# Side-chain changes in a minibinder against a MoaD family protein

The binder covers a surface of the Halanaerobiales MoaD family protein where strands present aromatic and aliphatic side chains, bordered by loops and helical segments that offer polar groups. The binder is a helical protein of 91 residues. All structures and binding outcomes described here are computed predictions, not measurements.

Target sequence: MALIVKFYSLFKINLKSPGVEYELEGETTISKLIKKLDQDFDGYFSQKLLESDGSIAPGSIILVNGHNVIHLEGLETKIDNQDTVTLFPPSAGG

Starting binder sequence: DEEEEEELLIEDIEGIIEYIIRAIEQGDKELVKNLVKQFKSLLKFIKNPKNLKKLKKYIKERGKEKNSKRQKKFLKYFIKYVDIAIEIVSQ

Modelled complex:
């Protein structure tokens, strides 16, 4: 039983990884997940997903079980084992 | 190296299509809009027409499943964009 975190787009390419799995000791939040990802990936995820004021960066997409967290509780959305979190960075202008 | 990267991108694009299908069911118009932007952005990185033809086949097979009218419209739209991408990289 694990939290599944899927990396899409430039996250997947730049990290050469489809994602990670975490065995959680209990319920956590998207905010705390981003901090855990930062520990494991040298601050990369907060840099792409968050603005300097801590809000979700425009153009990034954070899904919990296919639902955008902007329609839930944002960064305070609760997650646990068996949930799937899917992360898209802002798309490159181009 | 580039072939391996394009395989990862194709997997992503296929996944994005499935998330768009789900977002349409959810009635989440803003998510649909943002995922379509992601689809278009990633499509530009595919240079091998063989990989684009593989993606087109995936979309056609996905269209054979049960889909709403709106989902069918988007699947046709994705095929149109993939056809344009094939034309661009084949020149």
């Amino acid at each position: 039983m694990a939290l599944i975190v899927k990396f899409y787009s430039l996250f997947k390419i730049n990290l050469k990884s489809p994602g990670v799995e975490y065995e959680l000791e209990g319920e956590t939040t998207i905010s705390k997940l981003i901090k855990k990802l930062d520990q494991d990936f040298d601050g990369y995820f907060s840099q792409k997903l968050l603005e300097s004021d801590g809000s979700i960066a425009p153009g990034s997409i954070i899904l919990v079980n296919g639902h955008n967290v902007i329609h839930l509780e944002g960064l305070e959305t609760k997650i646990d084992n068996q949930d799937t979190v899917t992360l898209f960075p802002p798309s490159a202008g181009g | 190296d580039e072939e391996e990267e394009e395989e990862l991108l194709i997997e992503d694009i296929e996944g994005i299509i499935e998330y768009i299908i789900r977002a349409i069911e959810q009635g989440d118009k803003e998510l649909v809009k943002n995922l379509v932007k992601q689809f278009k952005s990633l499509l530009k990185f595919i240079k091998n027409p063989k990989n684009l033809k593989k993606l087109k086949k995936y979309i056609k097979e996905r269209g054979k499943e049960k889909n709403s009218k709106r989902q069918k419209k988007f699947l046709k739209y994705f095929i149109k964009y993939v056809d344009i991408a094939i034309e661009i990289v084949s020149q």

Target residues are labelled as such, and all others belong to the binder. Initially, Ile16 and Tyr19 of helix 1 and Leu31, Asn34, Leu35 and Gln38 of helix 2 cover target Tyr8, Ile61, Leu63 and Phe88, while Asp12, Gln26 and Asp28 make polar contacts around this patch. Each mutant is compared with the working design, the best sequence up to that point.

## Leu8Phe+Leu9Ile+Gly15Lys+Ile16Pro

With Leu8Phe+Leu9Ile+Gly15Lys+Ile16Pro, the binder's predicted hold on the target is much looser, and the starting design stays. Phe8 gains packing against target Lys12 and Lys16 through Pro18, and Ile9 still meets target Ile13. However, Pro16 gives up most of isoleucine's contact with target Tyr8 and Phe88 and probably strains helix 1, while Lys15 brings a like charge near target Lys6.

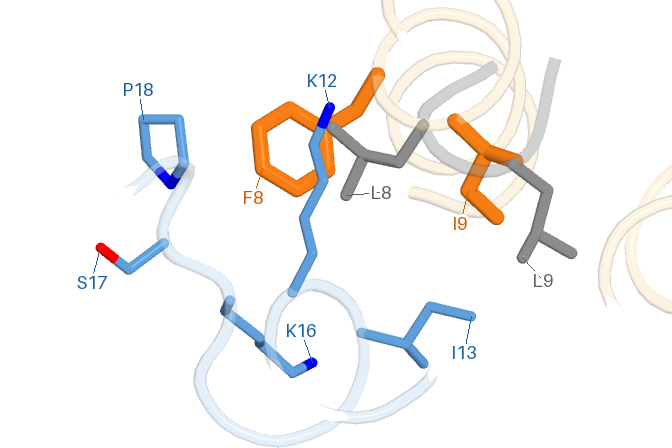
Leu8Phe+Leu9Ile beside target Lys12, Ile13 and Lys16, with old side chains gray, new ones orange and target residues blue. Throughout, dashed lines are the polar contacts of just the one model drawn; a bond that most other predictions lack is treated as absent in the text.

## Asp12Thr+Asp28Leu+Leu31Arg+Asn34Val

The computed verdict on Asp12Thr+Asp28Leu+Leu31Arg+Asn34Val is strongly destabilizing for binding, and the mutant is dropped. It cannot be placed reliably on the target. Plausible costs include removing the Asp12 salt bridge to target Lys12 and the Asp28 hydrogen bond to target His71, and putting a charge where Leu31 meets target Leu63.

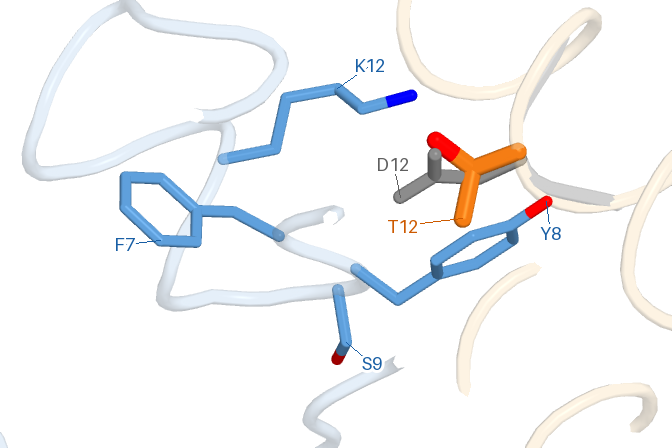
Asp12Thr, overlaid on the working design's pose, near target Tyr8, Ser9 and Lys12.

## Gly15Asp+Tyr19Phe+Gln38Glu+Lys73Glu

The predicted affinity conferred by Gly15Asp+Tyr19Phe+Gln38Glu+Lys73Glu trails that of the working design, which is retained. Phe19 keeps its ring packing but lacks the hydroxyl that bonds to target Thr86. Glu38 bonds to target Ser9 instead of the target Pro89 backbone. Asp15 gains a hydrogen bond to target Tyr8 as Ile16 loses contact with that ring, and position 73 lies outside the interface.

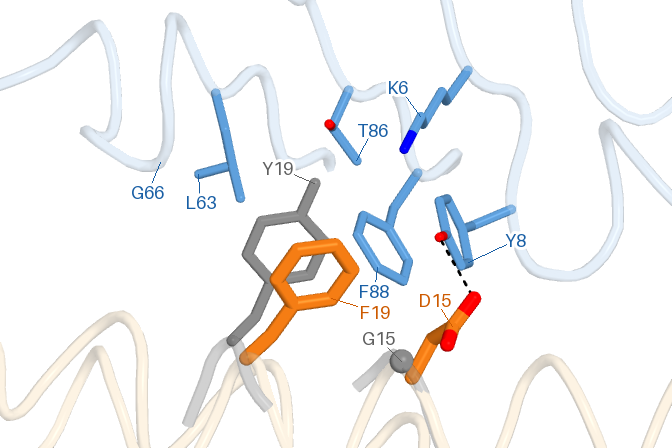
Tyr19Phe+Gly15Asp with target Tyr8, Leu63, Thr86 and Phe88.

## Ile16Tyr+Tyr19Phe+Leu31Asn+Ser41Pro

Mutant Ile16Tyr+Tyr19Phe+Leu31Asn+Ser41Pro gives a large loss in predicted affinity and is set aside. No dependable complex emerges, so the reasons are conjectural. Tyr16 may crowd target Tyr8 and Phe88, Phe19 cannot bond to target Thr86, Asn31 offers a polar group to target Leu63, and Pro41 may distort helix 2.

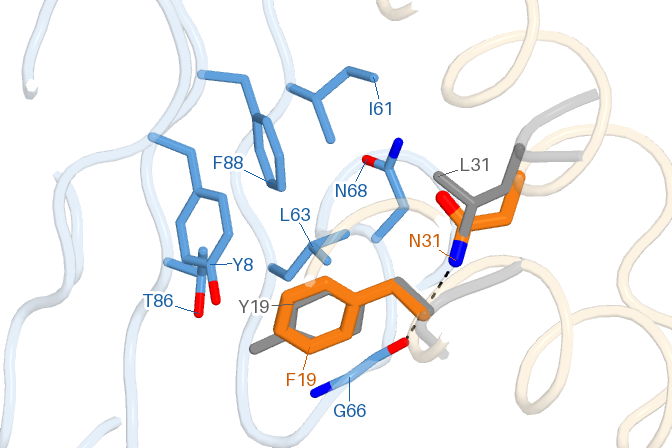
Tyr19Phe+Leu31Asn with target Tyr8, Leu63, Asn68 and Thr86.

## Leu9Ile+Glu11Asp+Phe45Met+Leu55Val

With Leu9Ile+Glu11Asp+Phe45Met+Leu55Val, the modelled hold is tighter, and this mutant becomes the working design. Two positions that lacked steady contacts now engage: Asp11 forms a salt bridge with target Lys12, and the flexible Met45 of helix 2 settles against target Ile13. Ile9 preserves leucine's contact with that same residue, while Val55 in helix 3 stays off the interface. Either new contact could contribute, but neither is tested alone.

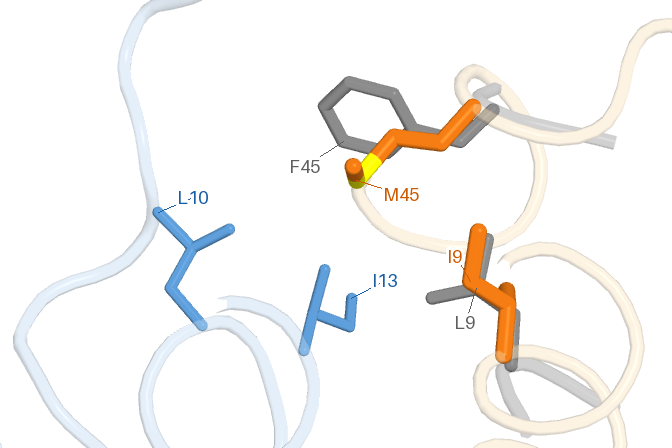
Phe45Met+Leu9Ile with target Leu10 and Ile13.

## Gly15Ala+Ile16Val+Gln26Phe+Asp28Glu

Gly15Ala+Ile16Val+Gln26Phe+Asp28Glu is predicted to be strongly destabilizing for binding and is not kept. Ala15 reaches target Tyr8, but the shortened Val16 retains only target Phe88. Phe26 loses glutamine's hydrogen bond to the target Gly66 backbone and its packing against target His67. Glu28 bonds to target His67 in place of target His71, and the Asp11 salt bridge disappears.

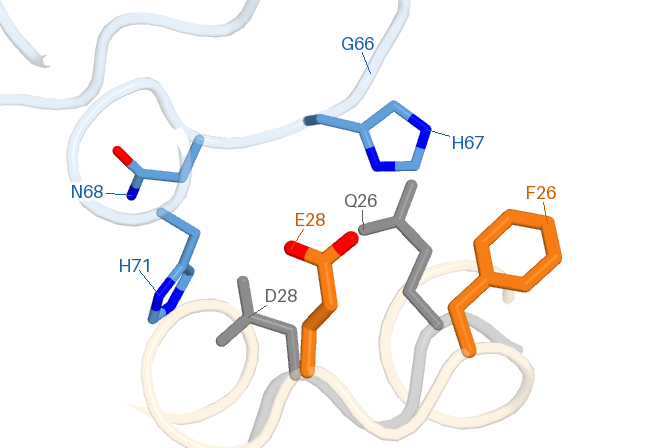
Asp28Glu+Gln26Phe with target Gly66, His67 and His71.

## Ile13Met+Lys37Arg+Lys53Arg+Glu87Ala

The computed affinity conferred by Ile13Met+Lys37Arg+Lys53Arg+Glu87Ala exceeds that of the working design, and all four changes carry forward. The contacts do not explain the gain. Arg37 only grazes target Ser91, against which lysine had packed, and binder positions 13, 53 and 87 have no lasting target contact before or after.

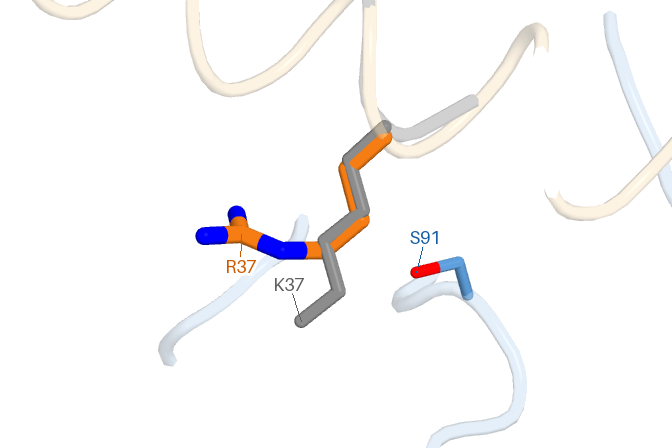
Lys37Arg beside target Ser91.

## Glu5Leu+Tyr19Trp+Gln38Glu+Leu42Asp

Mutant Glu5Leu+Tyr19Trp+Gln38Glu+Leu42Asp loses predicted affinity and is dropped. Trp19 extends onto target Gly66 and Phe88 but forfeits the bond to target Thr86. Glu38 bonds to target Ser9 and Ser91 but no longer to the target Pro89 backbone, presumably because a carboxylate cannot donate a hydrogen bond. Leu5 and Asp42 largely withdraw from target Ile13 and Ser9, respectively.

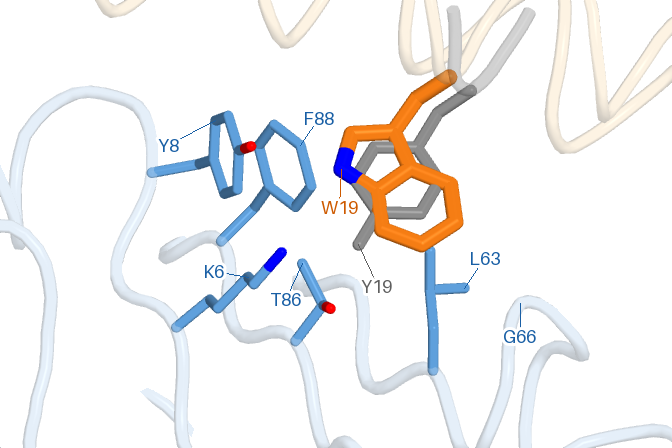
Tyr19Trp among target Tyr8, Leu63, Gly66, Thr86 and Phe88.

## Asp28Ser+Leu31Phe+Asn34Met+Leu42Ser

With Asp28Ser+Leu31Phe+Asn34Met+Leu42Ser, the expected hold is far looser, so the working design stands. The short Ser28 and Ser42 scarcely reach their former partners, target His71 and Ser9. Phe31 trades target Ile61 for target Asn68, although Met34 still covers the isoleucine. Gln26, itself unchanged, loses target Gly66 and His67, suggesting that this end of the interface shifts.

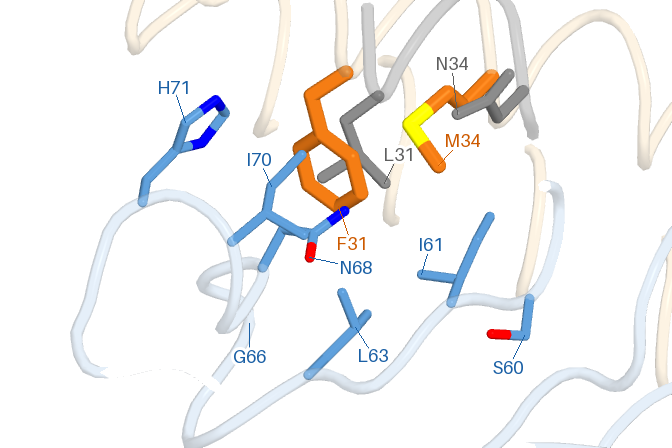
Leu31Phe+Asn34Met with target Ile61, Leu63 and Asn68.

## Phe74Ala+Phe78Leu

The computed verdict on Phe74Ala+Phe78Leu is stabilizing for binding, and both changes enter the working design. Neither helix 4 position makes steady contact with the target, before or after. Elsewhere, Arg22 gains a hydrogen bond to the target Asn65 backbone, and Leu42 eases away from target Ser9. The smaller side chains may adjust how the helices pack, but direct contacts offer no explanation.

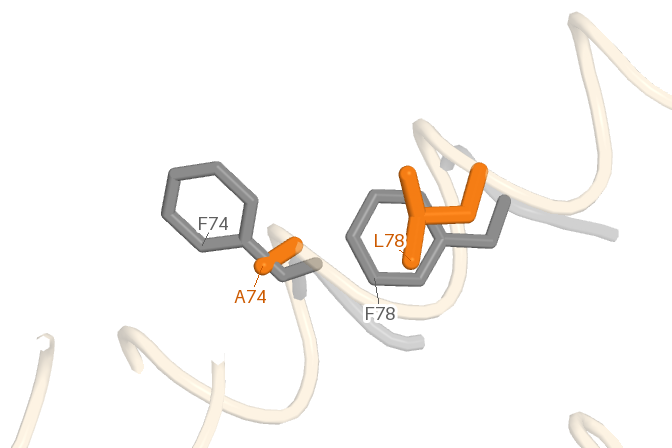
Phe74Ala+Phe78Leu, with no target residue near enough to draw.

## Asp28Pro+Leu35Ser+Gln38Ile+Leu42His

The predicted affinity conferred by Asp28Pro+Leu35Ser+Gln38Ile+Leu42His falls far below that of the working design, which stays. The mutant's placement is uncertain. Ser35 is probably too small and polar to replace leucine against target Ile61 and Phe88. The Ile38 side chain cannot hydrogen-bond to target Ser9 or Pro89, nor that of Pro28 to target His71.

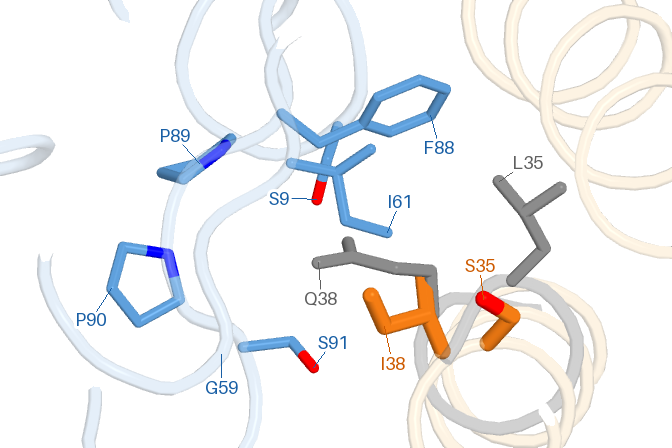
Gln38Ile+Leu35Ser with target Ser9, Ile61, Phe88 and Pro89.

## Leu8Tyr+Arg22Pro+Leu31Ile+Ser41Gly

Mutant Leu8Tyr+Arg22Pro+Leu31Ile+Ser41Gly shows a large loss in predicted affinity and is discarded. Tyr8 gains packing against target Lys12 and Lys16, but Pro22 loses the bond to target Asn65, Ile31 moves off target Leu63, and Gln26 releases target Gly66 and His67. Proline and glycine may also weaken the two helices that face the target.

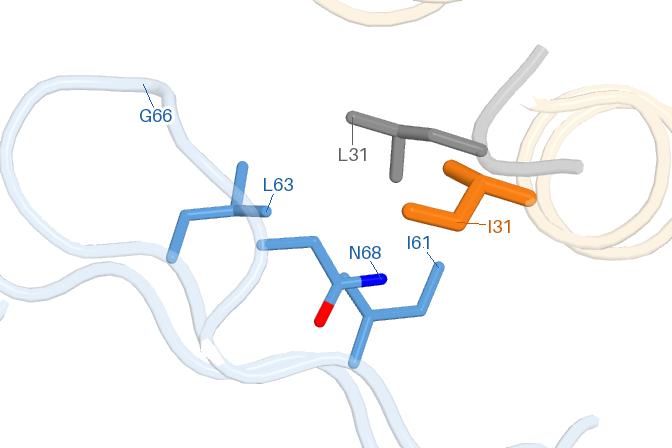
Leu31Ile with target Ile61, Leu63 and Asn68.

## Glu5Leu+Leu8Ala+Arg22Ser+Gln26Lys

With Glu5Leu+Leu8Ala+Arg22Ser+Gln26Lys, the predicted hold is much looser, and nothing carries forward. Contacts at positions 5 and 8 change little. Lys26 still rests against target His67 but loses the bond to target Gly66, Ser22 no longer reaches target Asn65, and Gln38 loses its bond to target Ser9. The missing hydrogen bonds are a plausible cost.

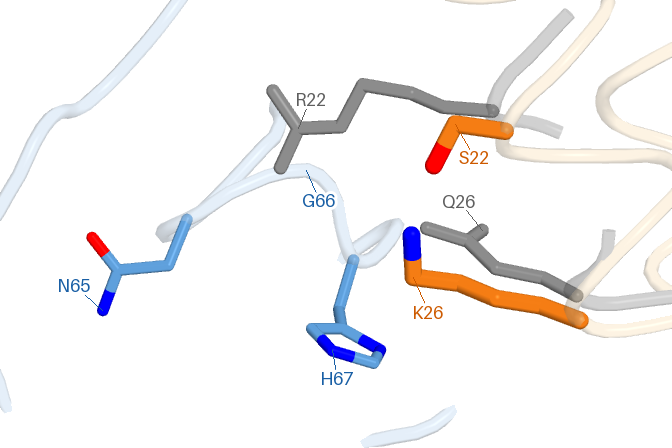
Gln26Lys+Arg22Ser with target Asn65, Gly66 and His67.

## Arg22Glu+Leu31His+Asn34Val+Gln38Tyr

Arg22Glu+Leu31His+Asn34Val+Gln38Tyr is modelled as strongly destabilizing for binding and is not adopted. Tyr38 preserves glutamine's hydrogen-bond partners and packs more widely, and Val34 stays on target Ile61. However, His31 leaves target Ile61 and Leu63 to bond with target Asn68, and positions 22 and 26 lose their bonds to the target backbone. The added packing apparently cannot compensate.

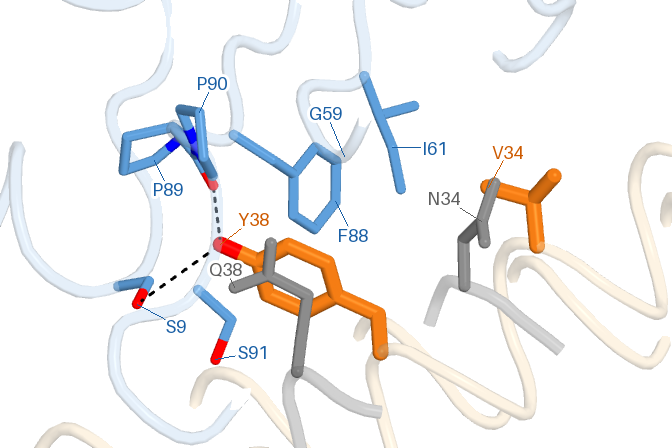
Gln38Tyr+Asn34Val with target Ser9, Ile61, Phe88 and Pro89.

## Gly15Ile+Leu35Phe+Gln38Trp+Ser41Val

The expected affinity conferred by Gly15Ile+Leu35Phe+Gln38Trp+Ser41Val lags far behind that of the working design, which is retained. No trustworthy bound arrangement is found. Every change adds bulk, so crowding is a reasonable guess, particularly where Leu35 and Gln38 already meet target Phe88 and where Gly15 faces target Tyr8.

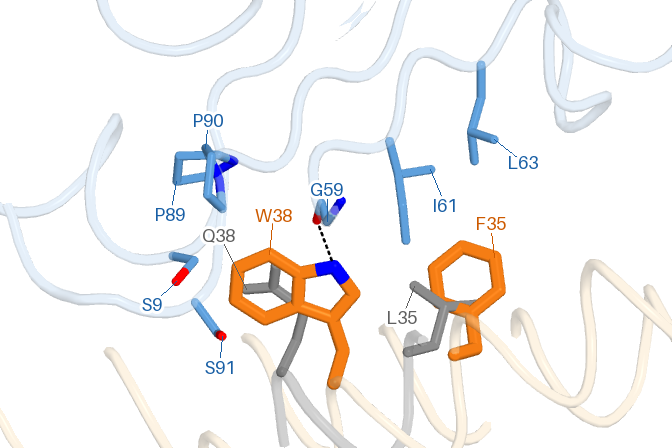
Gln38Trp+Leu35Phe with target Ser9, Ile61, Leu63 and Pro89.

## Ile9Glu+Arg22Lys+Leu31Val+Leu42Ala

Mutant Ile9Glu+Arg22Lys+Leu31Val+Leu42Ala gives a steep loss in predicted affinity and is set aside. Glu9 exchanges packing against target Ile13 for a salt bridge with target Lys12. Val31 loses most of leucine's contact with target Ile61 and Leu63, and Ala42 falls out of reach. Lys22 touches target Gly66 instead of bonding to target Asn65, and Gln26 loses its backbone partner. Thinner nonpolar coverage probably contributes.

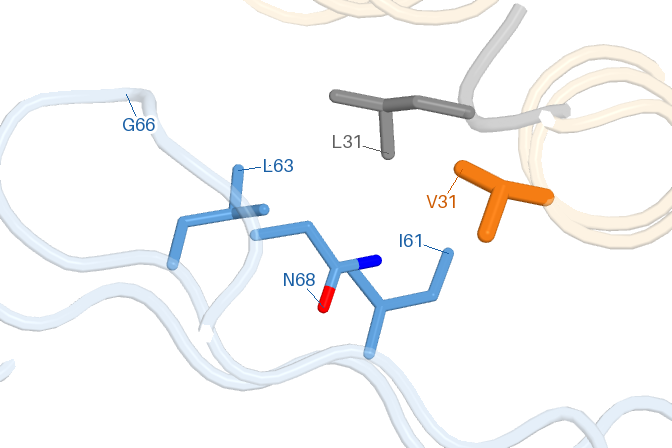
Leu31Val with target Ile61, Leu63 and Asn68.

## Leu8Met+Gly15Asp+Glu18Asp+Arg22Ser

With Leu8Met+Gly15Asp+Glu18Asp+Arg22Ser, the computed hold is neither appreciably tighter nor looser, and the working design stays. Met8 packs against target Lys12 and Asp15 bonds to target Tyr8, while position 18 remains unengaged. These gains may offset lost contacts, including those of Ser22 with target Asn65, Ile16 with target Tyr8 and Gln38 with target Ser9. Tolerance of Arg22Ser here casts suspicion on Gln26Lys in the earlier mutant containing both.

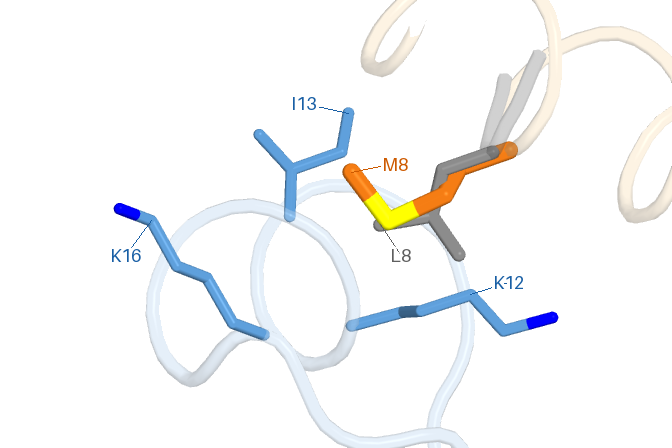
Leu8Met with target Lys12, Ile13 and Lys16.

## Ile9Pro+Gln26Met+Asp28Glu+Gln38Ser

The predicted verdict on Ile9Pro+Gln26Met+Asp28Glu+Gln38Ser is strongly destabilizing for binding, and the mutant is dropped. Its position on the target is unresolved. Pro9 may disrupt helix 1 near target Ile13, Met26 lacks the amide that bonds to target Gly66, Glu28 may alter the link to target His71, and Ser38 is probably too short to reach target Pro89.

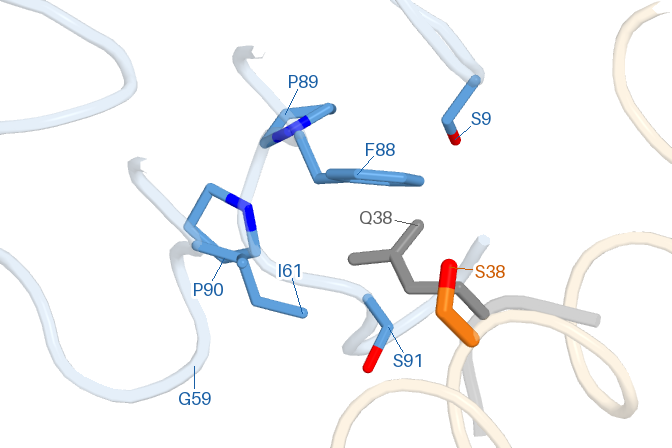
Gln38Ser with target Ser9, Phe88 and Pro89.

## The resulting design

The best design carries Leu9Ile+Glu11Asp+Phe45Met+Leu55Val, Ile13Met+Lys37Arg+Lys53Arg+Glu87Ala and Phe74Ala+Phe78Leu. Its predicted binding is far better than that of the starting design, and its interface is modelled with confidence, although the Asp11 salt bridge is no longer among its steady contacts.

Final binder sequence: DEEEEEELIIDDMEGIIEYIIRAIEQGDKELVKNLVRQFKSLLKMIKNPKNLRKVKKYIKERGKEKNSKRQKKALKYLIKYVDIAIAIVSQ

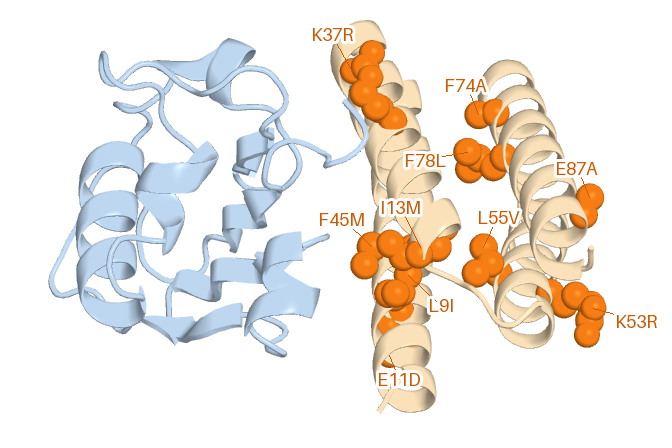
The whole complex, with the target pale blue, the binder pale orange and side chains that differ from the start as orange spheres.

## What this target wants from a binder

The predictions favor medium-sized aliphatic side chains over the target's strands: Ile16 against target Tyr8 and Phe88, Leu31 against target Ile61 and Leu63, and Leu35 against target Ile61 and Phe88. Position 19 suits tyrosine, which combines ring packing with a hydrogen bond to target Thr86. At the edge, nonpolar Ile9 and Met45 cover target Ile13, and Met45 also reaches target Leu10.

Around this patch, the predictions favor glutamines at positions 26 and 38, bonding to the backbone of target Gly66 and Pro89, and aspartates at positions 12 and 28, engaging target Lys12 and His71. The bond from Arg22 to target Asn65 appears more dispensable. All these preferences are inferred from changes made in groups.

The predictions argue against proline in the contacting helices, resizing the central aliphatic residues or making them polar, and trading hydrogen bonds for bulk. They favor keeping the central contacts intact while varying the rim and positions away from the target.